Scientist: The target is the bacterial toxin RelE2: MPIVWLPAAVQDIIHIRTYISDNDPVSARNVAQRIDQSVSNLAKMPNMGRPGRLLGTRELVVSGTPYLAVYRVQNSRVEILRVLHGRQPFPDNDTI

The starting design is an 86-residue minibinder: SVLDEIVDALYELFKKNKSVDFADIILVIENENGSDLLAIIRIKKPKATKEELKKEIKKPLKKYKGKIIEVYIQIGRKTFKLKFKN

In silico complex, binder last:
Amino acid sequence: MPIVWLPAAVQDIIHIRTYISDNDPVSARNVAQRIDQSVSNLAKMPNMGRPGRLLGTRELVVSGTPYLAVYRVQNSRVEILRVLHGRQPFPDNDTI
Amino acid sequence: SVLDEIVDALYELFKKNKSVDFADIILVIENENGSDLLAIIRIKKPKATKEELKKEIKKPLKKYKGKIIEVYIQIGRKTFKLKFKN
């Protein structure tokens, strides 16, 4: 099942990298790689995330990081909607 | 080519940002199965020639098979989206 990175999720990755790079540039690179690797598993196992807080979404905890990927399975694709810090307030439906 | 456009943009960005030690190239690559892959390439040679930059970018790209559909360059806390024709 193909994975599609929606624009908001790519921007979340960019923002995460900027935030971490201010304090630890090596960790910034590793976190982005772990997020991509974890998300790639959804191509074969789209249901491995838990049911998301937003109806119709699922959440994949990215192992070894405080981040989770918010995604949905739609039109035979896994759409990566956001990448959020686990303690971040969840965005409104209107922003996804 | 997309690679030449990345090299040209990165070369000019390093010229404009002489105090930075590196830049990151963030690529969205659509593989042959239609899945997106996220590739991140760090370039630590701010004074490299375009030819040297091309080598530095091309080498890690070899492990990705697919079509580049989006490119971003992060340098000195700034992010630039590269426009190119597919």

How does it sit?

Colleague: Its second strand pairs with a target strand, with binder Ser35 and Asp36 hydrogen bonding to the backbone of target Ile3. Its sheet covers a target helix, where binder Tyr72, Gln74 and Thr79 gather around target Ile14. Binder Asp24 and Arg77 form salt bridges with target Arg17 and Asp22, respectively. All structures and outcomes here are computed, and none is confirmed by experiment.

Scientist: Is the binder with arginine 42 to asparagine predicted to outperform the starting design?

Colleague: No, it is predicted to underperform. Binder Arg42 sits near the like charge of target Arg17, so removing it looks helpful, but the mutant cannot be placed reliably and the contacts don't explain the loss.

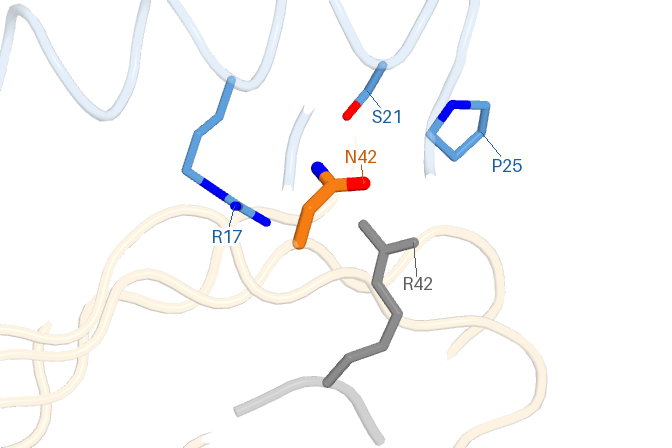
Arginine 42 to asparagine on the earlier pose, with the old side chain gray, the new one orange, and target Arg17, Ser21 and Pro25 blue. Only one of the repeated predictions is pictured each time, with dashes for its possible hydrogen bonds; a bond that most other predictions lack is treated as absent in the text.

Scientist: Can I order serine 35 to tryptophan, arginine 77 to tyrosine and threonine 79 to isoleucine without worrying about losing binding?

Colleague: No, predicted binding drops. The original residues meet target Ile3, Asp22 and Ile14, respectively, and the mutant has no dependable pose. Tyrosine cannot keep the salt bridge, though any of these changes could be responsible.

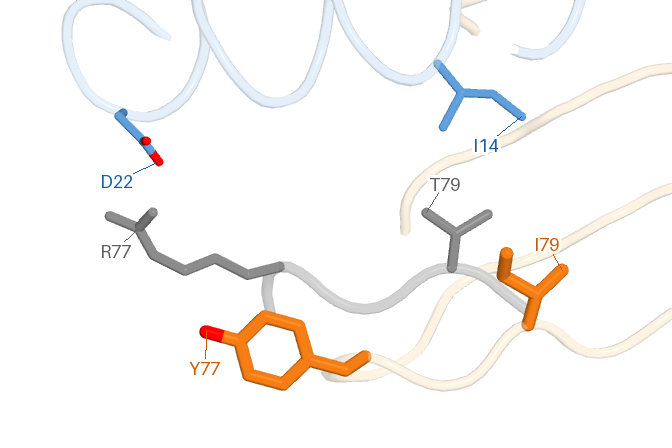
Arginine 77 to tyrosine and threonine 79 to isoleucine on the earlier pose, with target Ile14 and Asp22.

Scientist: With glycine 34 to alanine and arginine 77 to aspartate, would binding suffer?

Colleague: Yes, it is expected to suffer, and the placement becomes uncertain. Binder Gly34 only grazes target Pro2 and Ile3. An aspartate at 77 might repel target Asp22, which the arginine attracts.

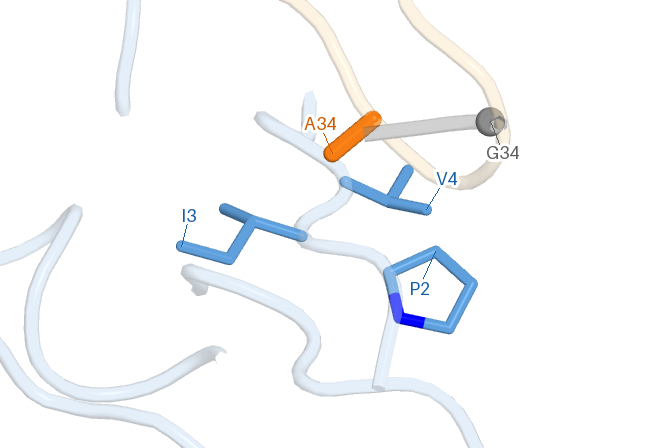
Glycine 34 to alanine on the earlier pose, with target Pro2, Ile3 and Val4.

Scientist: Could glutamate 70 to glutamine boost affinity?

Colleague: Yes, predicted binding rises greatly, making this the best design so far. The glutamate has no lasting target contact, whereas glutamine hydrogen bonds to the backbone of target Trp5 and rests against target Pro7. Its neutral amide can donate a hydrogen bond and probably suits this nonpolar patch better than a charge. Binder Val28 also replaces Leu38 against target Trp5.

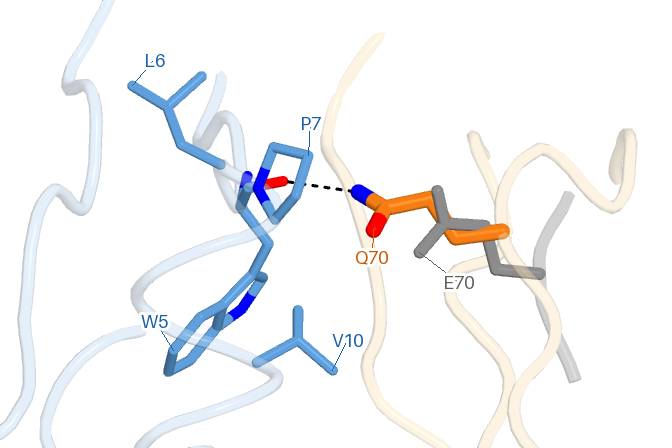
Glutamate 70 to glutamine, with target Trp5 and Pro7.

Scientist: Keeping Gln70, does a mutant with isoleucine 26 to leucine, leucine 38 to isoleucine and isoleucine 40 to valine do better?

Colleague: No, it is predicted to do far worse, with no trustworthy pose. The original side chains lie against target Ile14, Asp36 and Arg17, respectively. All stay hydrophobic, which suggests that shape matters somewhere in this group.

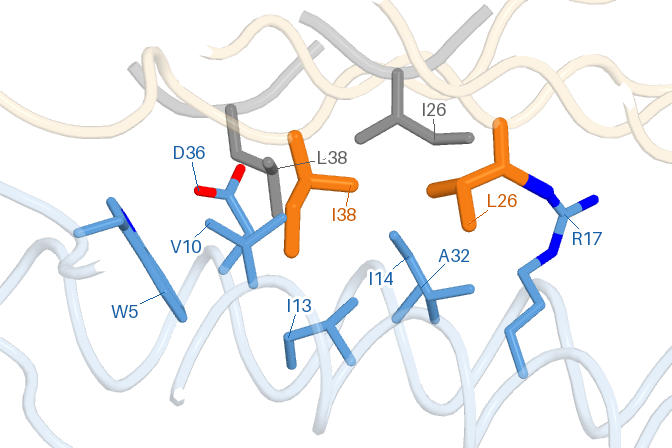
Leucine 38 to isoleucine and isoleucine 26 to leucine, with target Trp5, Ile14 and Asp36.

Scientist: Can I safely order aspartate 36 to glutamine, arginine 42 to asparagine and tyrosine 72 to phenylalanine?

Colleague: No, computed binding drops sharply. Binder Gln36 preserves the strand pairing, but Asn42 finds no steady partner and Phe72 loses the tyrosine's contact with target Gln11. Binder Gln70 also loses its hydrogen bond, so the cause is hard to single out.

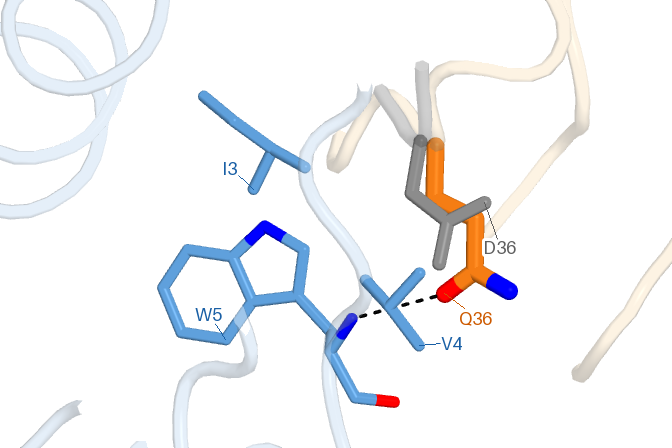
Aspartate 36 to glutamine, with target Ile3, Val4 and Trp5.

Scientist: Would binding suffer from serine 35 to phenylalanine, aspartate 36 to serine and arginine 77 to glutamate?

Colleague: Yes, severely, in the prediction. No reliable arrangement emerges. The changes may disturb the strand contacts along target Ile3 to Trp5, while turning the attraction to target Asp22 into repulsion.

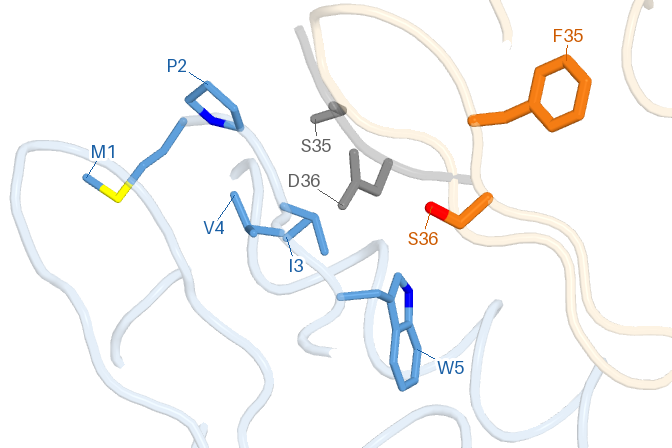
Aspartate 36 to serine and serine 35 to phenylalanine on the earlier pose, with target Met1 through Trp5.

Scientist: Could proline 46 to valine, lysine 65 to glycine and glutamine 70 to glutamate strengthen binding?

Colleague: No, modelled binding weakens greatly. Loop positions 46 and 65 have no stable target contact before or after, while Glu70 gives up target Trp5 and Pro7. Undoing the earlier gain is the likeliest cause, though the loops may contribute.

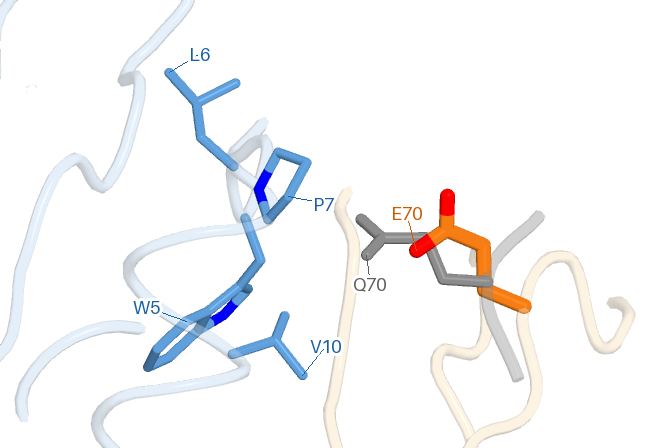
Glutamine 70 to glutamate, with target Trp5 and Pro7.

Scientist: Does the mutant with serine 35 to isoleucine, aspartate 36 to phenylalanine and arginine 77 to threonine beat the best design so far?

Colleague: No, it is predicted to fall far behind, and its position is unresolved. Bulkier hydrophobic residues may fit poorly at the pairing with target Ile3, and threonine cannot form the salt bridge to target Asp22.

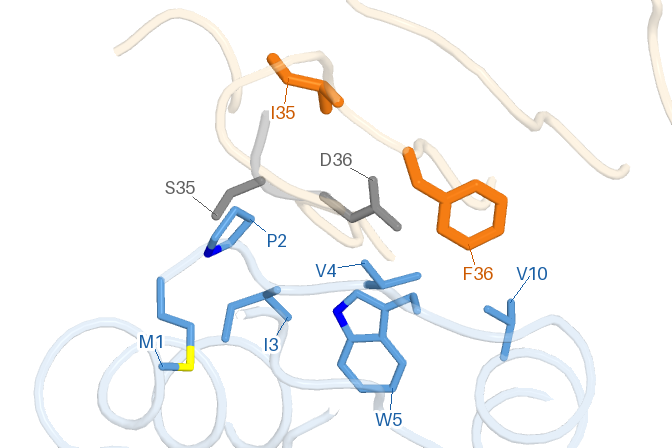
Aspartate 36 to phenylalanine and serine 35 to isoleucine on the earlier pose, with target Ile3, Val4 and Trp5.

Scientist: Can I order aspartate 36 to glutamine with leucine 38 to isoleucine and expect to keep binding?

Colleague: No, a large drop is predicted. Beforehand, binder Asp36 lies along the target strand and binder Leu38 touches the target's own Asp36. The mutant has no credible pose, leaving the loss unexplained.

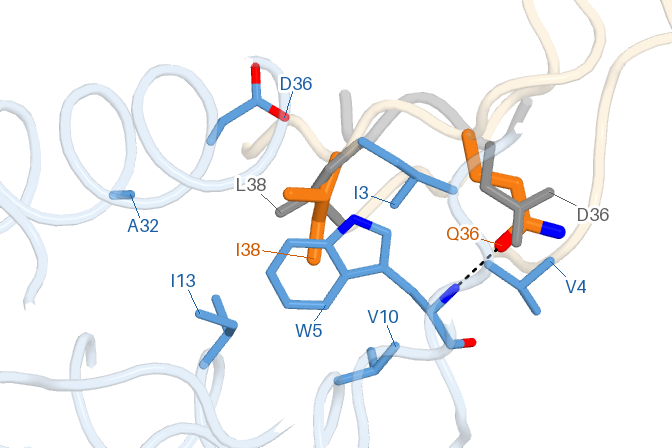
Aspartate 36 to glutamine and leucine 38 to isoleucine, with target Ile3, Trp5 and Asp36.

Scientist: If leucine 37 to glutamate and glutamine 70 to phenylalanine were made, would binding suffer?

Colleague: Yes, predicted binding suffers heavily. Binder Phe70 lacks the amide's hydrogen bond and only brushes target Trp5 and Pro7. Binder Glu37, like the leucine, hardly reaches target Asp36, but may add charge repulsion.

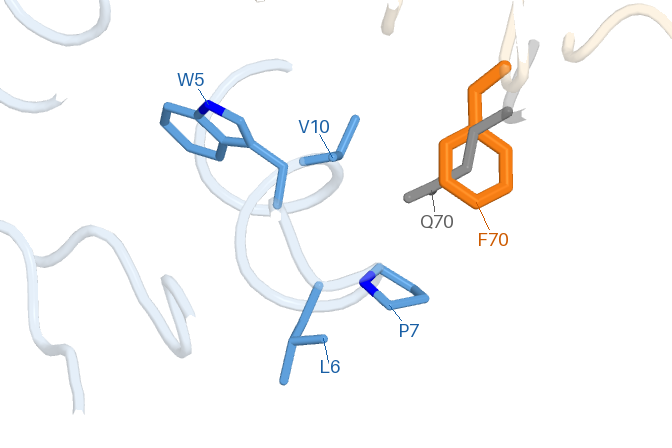
Glutamine 70 to phenylalanine, with target Trp5 and Pro7.

Scientist: Could glycine 34 to phenylalanine and tyrosine 72 to histidine raise affinity?

Colleague: No, expected affinity falls steeply. Despite its bulk, binder Phe34 still only skims target Pro2 and Ile3. Binder His72 keeps target Val10 and Ile14 but loses Gln11, as phenylalanine does, hinting that tyrosine's reach matters.

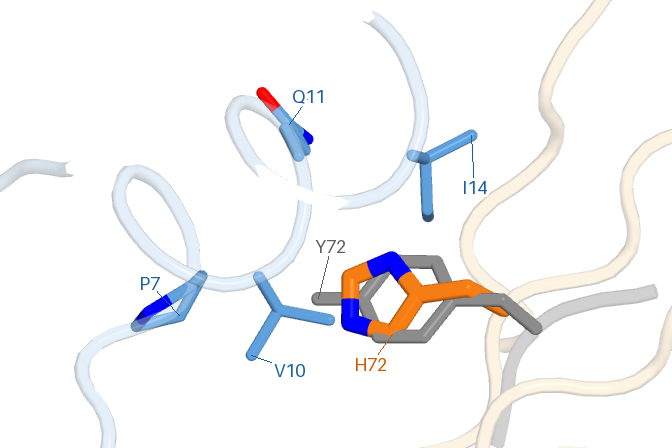
Tyrosine 72 to histidine, with target Val10, Gln11 and Ile14.

Scientist: Does combining aspartate 36 to glutamine, leucine 37 to arginine and arginine 42 to asparagine outperform the best design so far?

Colleague: Yes, it is predicted to outperform, and all three changes carry forward. Binder Arg37 forms a salt bridge with target Asp36, which leucine scarcely reaches, and leans on target Ser40. Binder Gln36 keeps the strand pairing and Asn42 meets target Arg29, although binder Gln70 loses its hydrogen bond. The earlier mutant sharing Gln36 and Asn42 does far worse, so gaining Arg37, keeping Tyr72, or both probably make the difference.

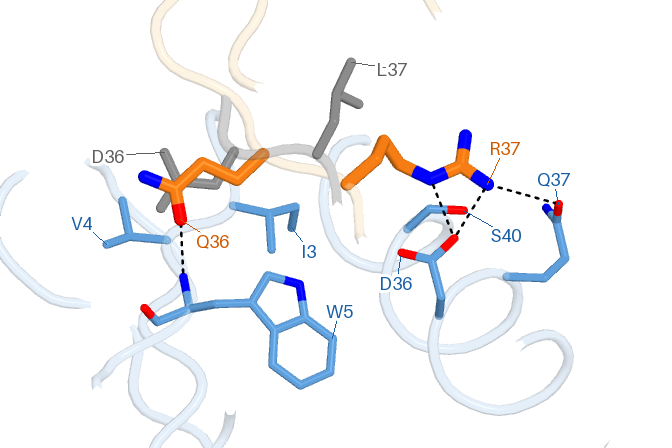
Aspartate 36 to glutamine and leucine 37 to arginine, with target Ile3, Trp5, Asp36 and Ser40.

Scientist: From there, can I order arginine 37 to asparagine without losing binding?

Colleague: No, predicted binding drops a long way. Asparagine hydrogen bonds to target Asp36 and Ser40, but the salt bridge and packing disappear. This lone change suggests that arginine's charge and length supply something polarity alone cannot.

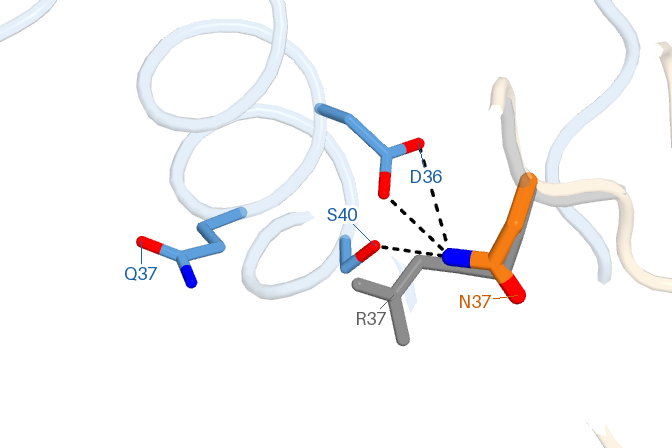
Arginine 37 to asparagine, with target Asp36, Gln37 and Ser40.

Scientist: Would isoleucine 6 to valine with leucine 38 to isoleucine hurt binding?

Colleague: No, computed binding improves, and both are kept. Binder position 6, in a helix, has no steady target contact either way. Binder Ile38 retains target Trp5 and Asp36 but releases Ile13. Elsewhere, binder Asp24 gains a salt bridge to target Arg29, and binder Val28 meets target Val10. The sheet may settle differently, but Ile38 also appears in two much poorer mutants, so any benefit may depend on context.

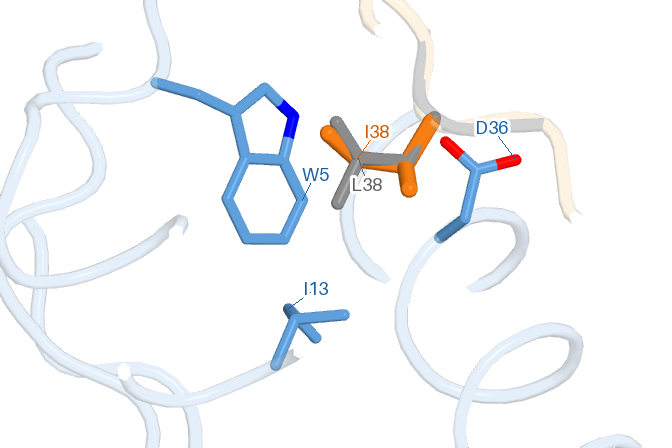
Leucine 38 to isoleucine, with target Trp5, Ile13 and Asp36.

Scientist: Could phenylalanine 22 to aspartate, arginine 37 to leucine and isoleucine 38 to valine boost binding?

Colleague: No, they are predicted to reduce it greatly, leaving no convincing pose. The replaced residues touch target Pro25, Asp36, Ser40 and Trp5. Losing binder Arg37's salt bridge is a plausible cause, though it isn't isolated here.

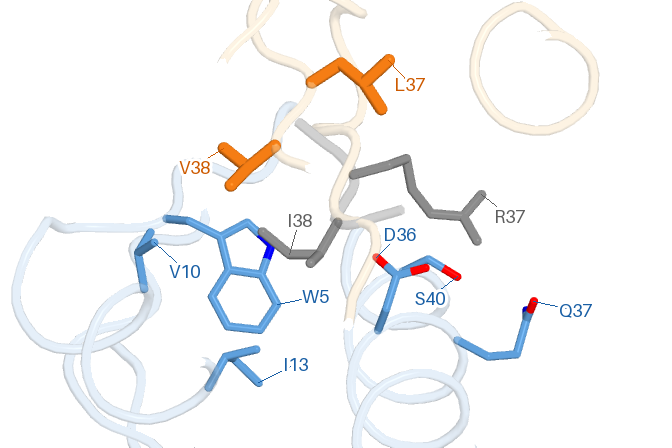
Isoleucine 38 to valine and arginine 37 to leucine on the earlier pose, with target Trp5, Asp36 and Ser40.

Scientist: Does aspartate 24 to tyrosine improve on the best design so far?

Colleague: No, it underperforms in the prediction. Tyrosine lies against target Arg17 and Pro25 and hydrogen bonds to the backbone of target Asp22. That apparently doesn't repay the lost salt bridges to target Arg17 and Arg29.

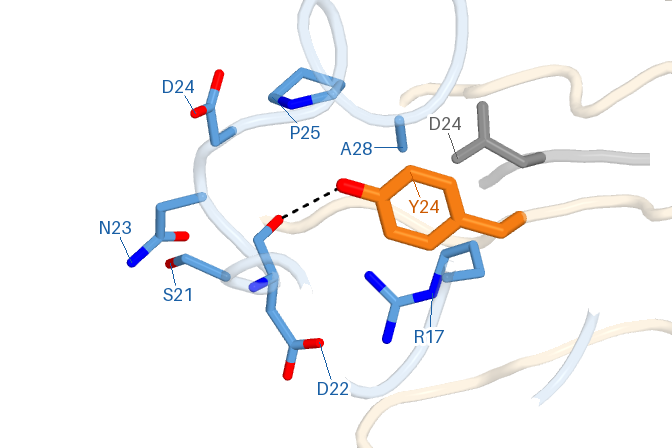
Aspartate 24 to tyrosine, with target Arg17, Asp22 and Pro25.

Scientist: Can I order phenylalanine 22 to asparagine without sacrificing binding?

Colleague: Yes, binding is expected to hold about steady, though the change isn't carried forward. The ring's contact with target Pro25 gives way to a glancing one with target Arg29, so that packing probably contributes little.

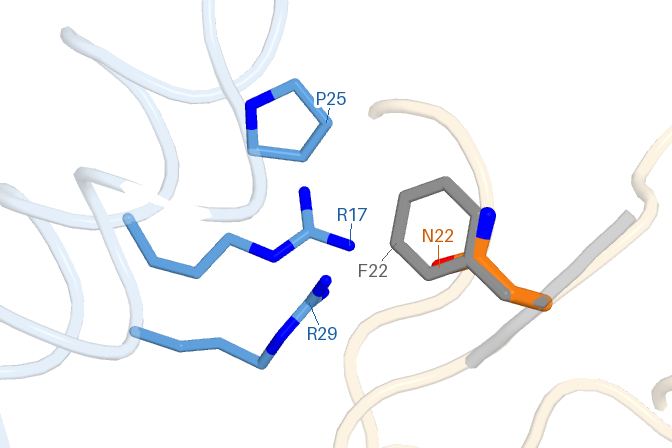
Phenylalanine 22 to asparagine, with target Pro25 and Arg29.

Scientist: With asparagine 33 to arginine, serine 35 to asparagine and tyrosine 72 to arginine, would binding suffer?

Colleague: Yes, modelled binding suffers greatly. Binder position 33 still just grazes target Pro2, and binder Asn35 keeps the hydrogen bond to target Ile3. Binder Arg72 retains target Gln11 and Ile14 but loses Val10, perhaps for want of a ring. Binder Asp24 also loses its bridge to target Arg29, so the blame may be shared.

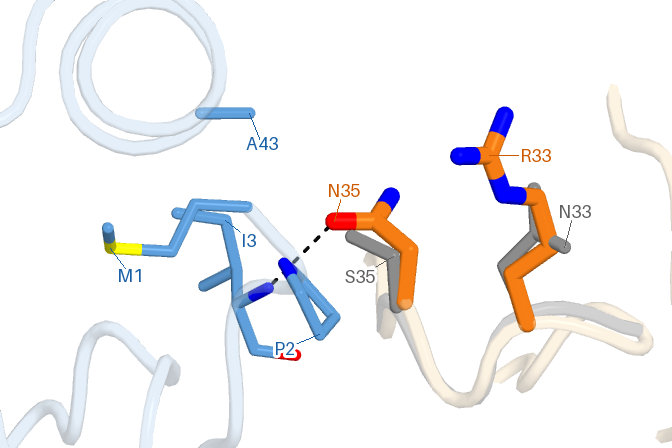
Serine 35 to asparagine and asparagine 33 to arginine, with target Pro2 and Ile3.

Scientist: Which design is best overall?

Colleague: The one carrying Val6, Gln36, Arg37, Ile38, Asn42 and Gln70. It is predicted to bind far better than the start, with a confidently modelled interface. Its sequence is: SVLDEVVDALYELFKKNKSVDFADIILVIENENGSQRIAIINIKKPKATKEELKKEIKKPLKKYKGKIIQVYIQIGRKTFKLKFKN

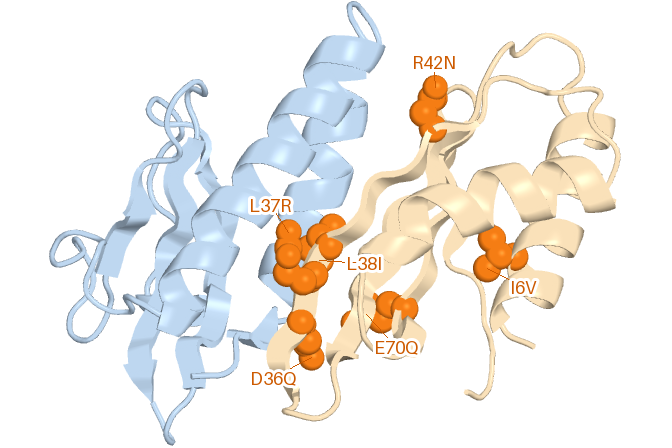
The final complex, with the target pale blue, the binder pale orange, and side chains that differ from the start as orange spheres.

Scientist: What does this target want from a binder?

Colleague: The predictions favor a strand paired with target Ile3 through binder position 36, supported by Ser35. Beside it, they favor hydrophobic cover for target Trp5, Val10 and Ile14, supplied by binder Ile38, Val28, Ile26 and Tyr72, whose hydroxyl can also reach target Gln11.

The clearest lessons come from single changes. Binder position 70 prefers neutral glutamine to glutamate, position 37 prefers a long, positive arginine facing target Asp36, and position 24 prefers aspartate near target Arg17 and Arg29. Trading those salt bridges for neutral hydrogen bonds lowers predicted binding.

The predictions also favor keeping binder Tyr72, keeping binder Arg77 opposite target Asp22, and avoiding bulky residues at binder positions 34 and 35, although that evidence comes only from combined changes.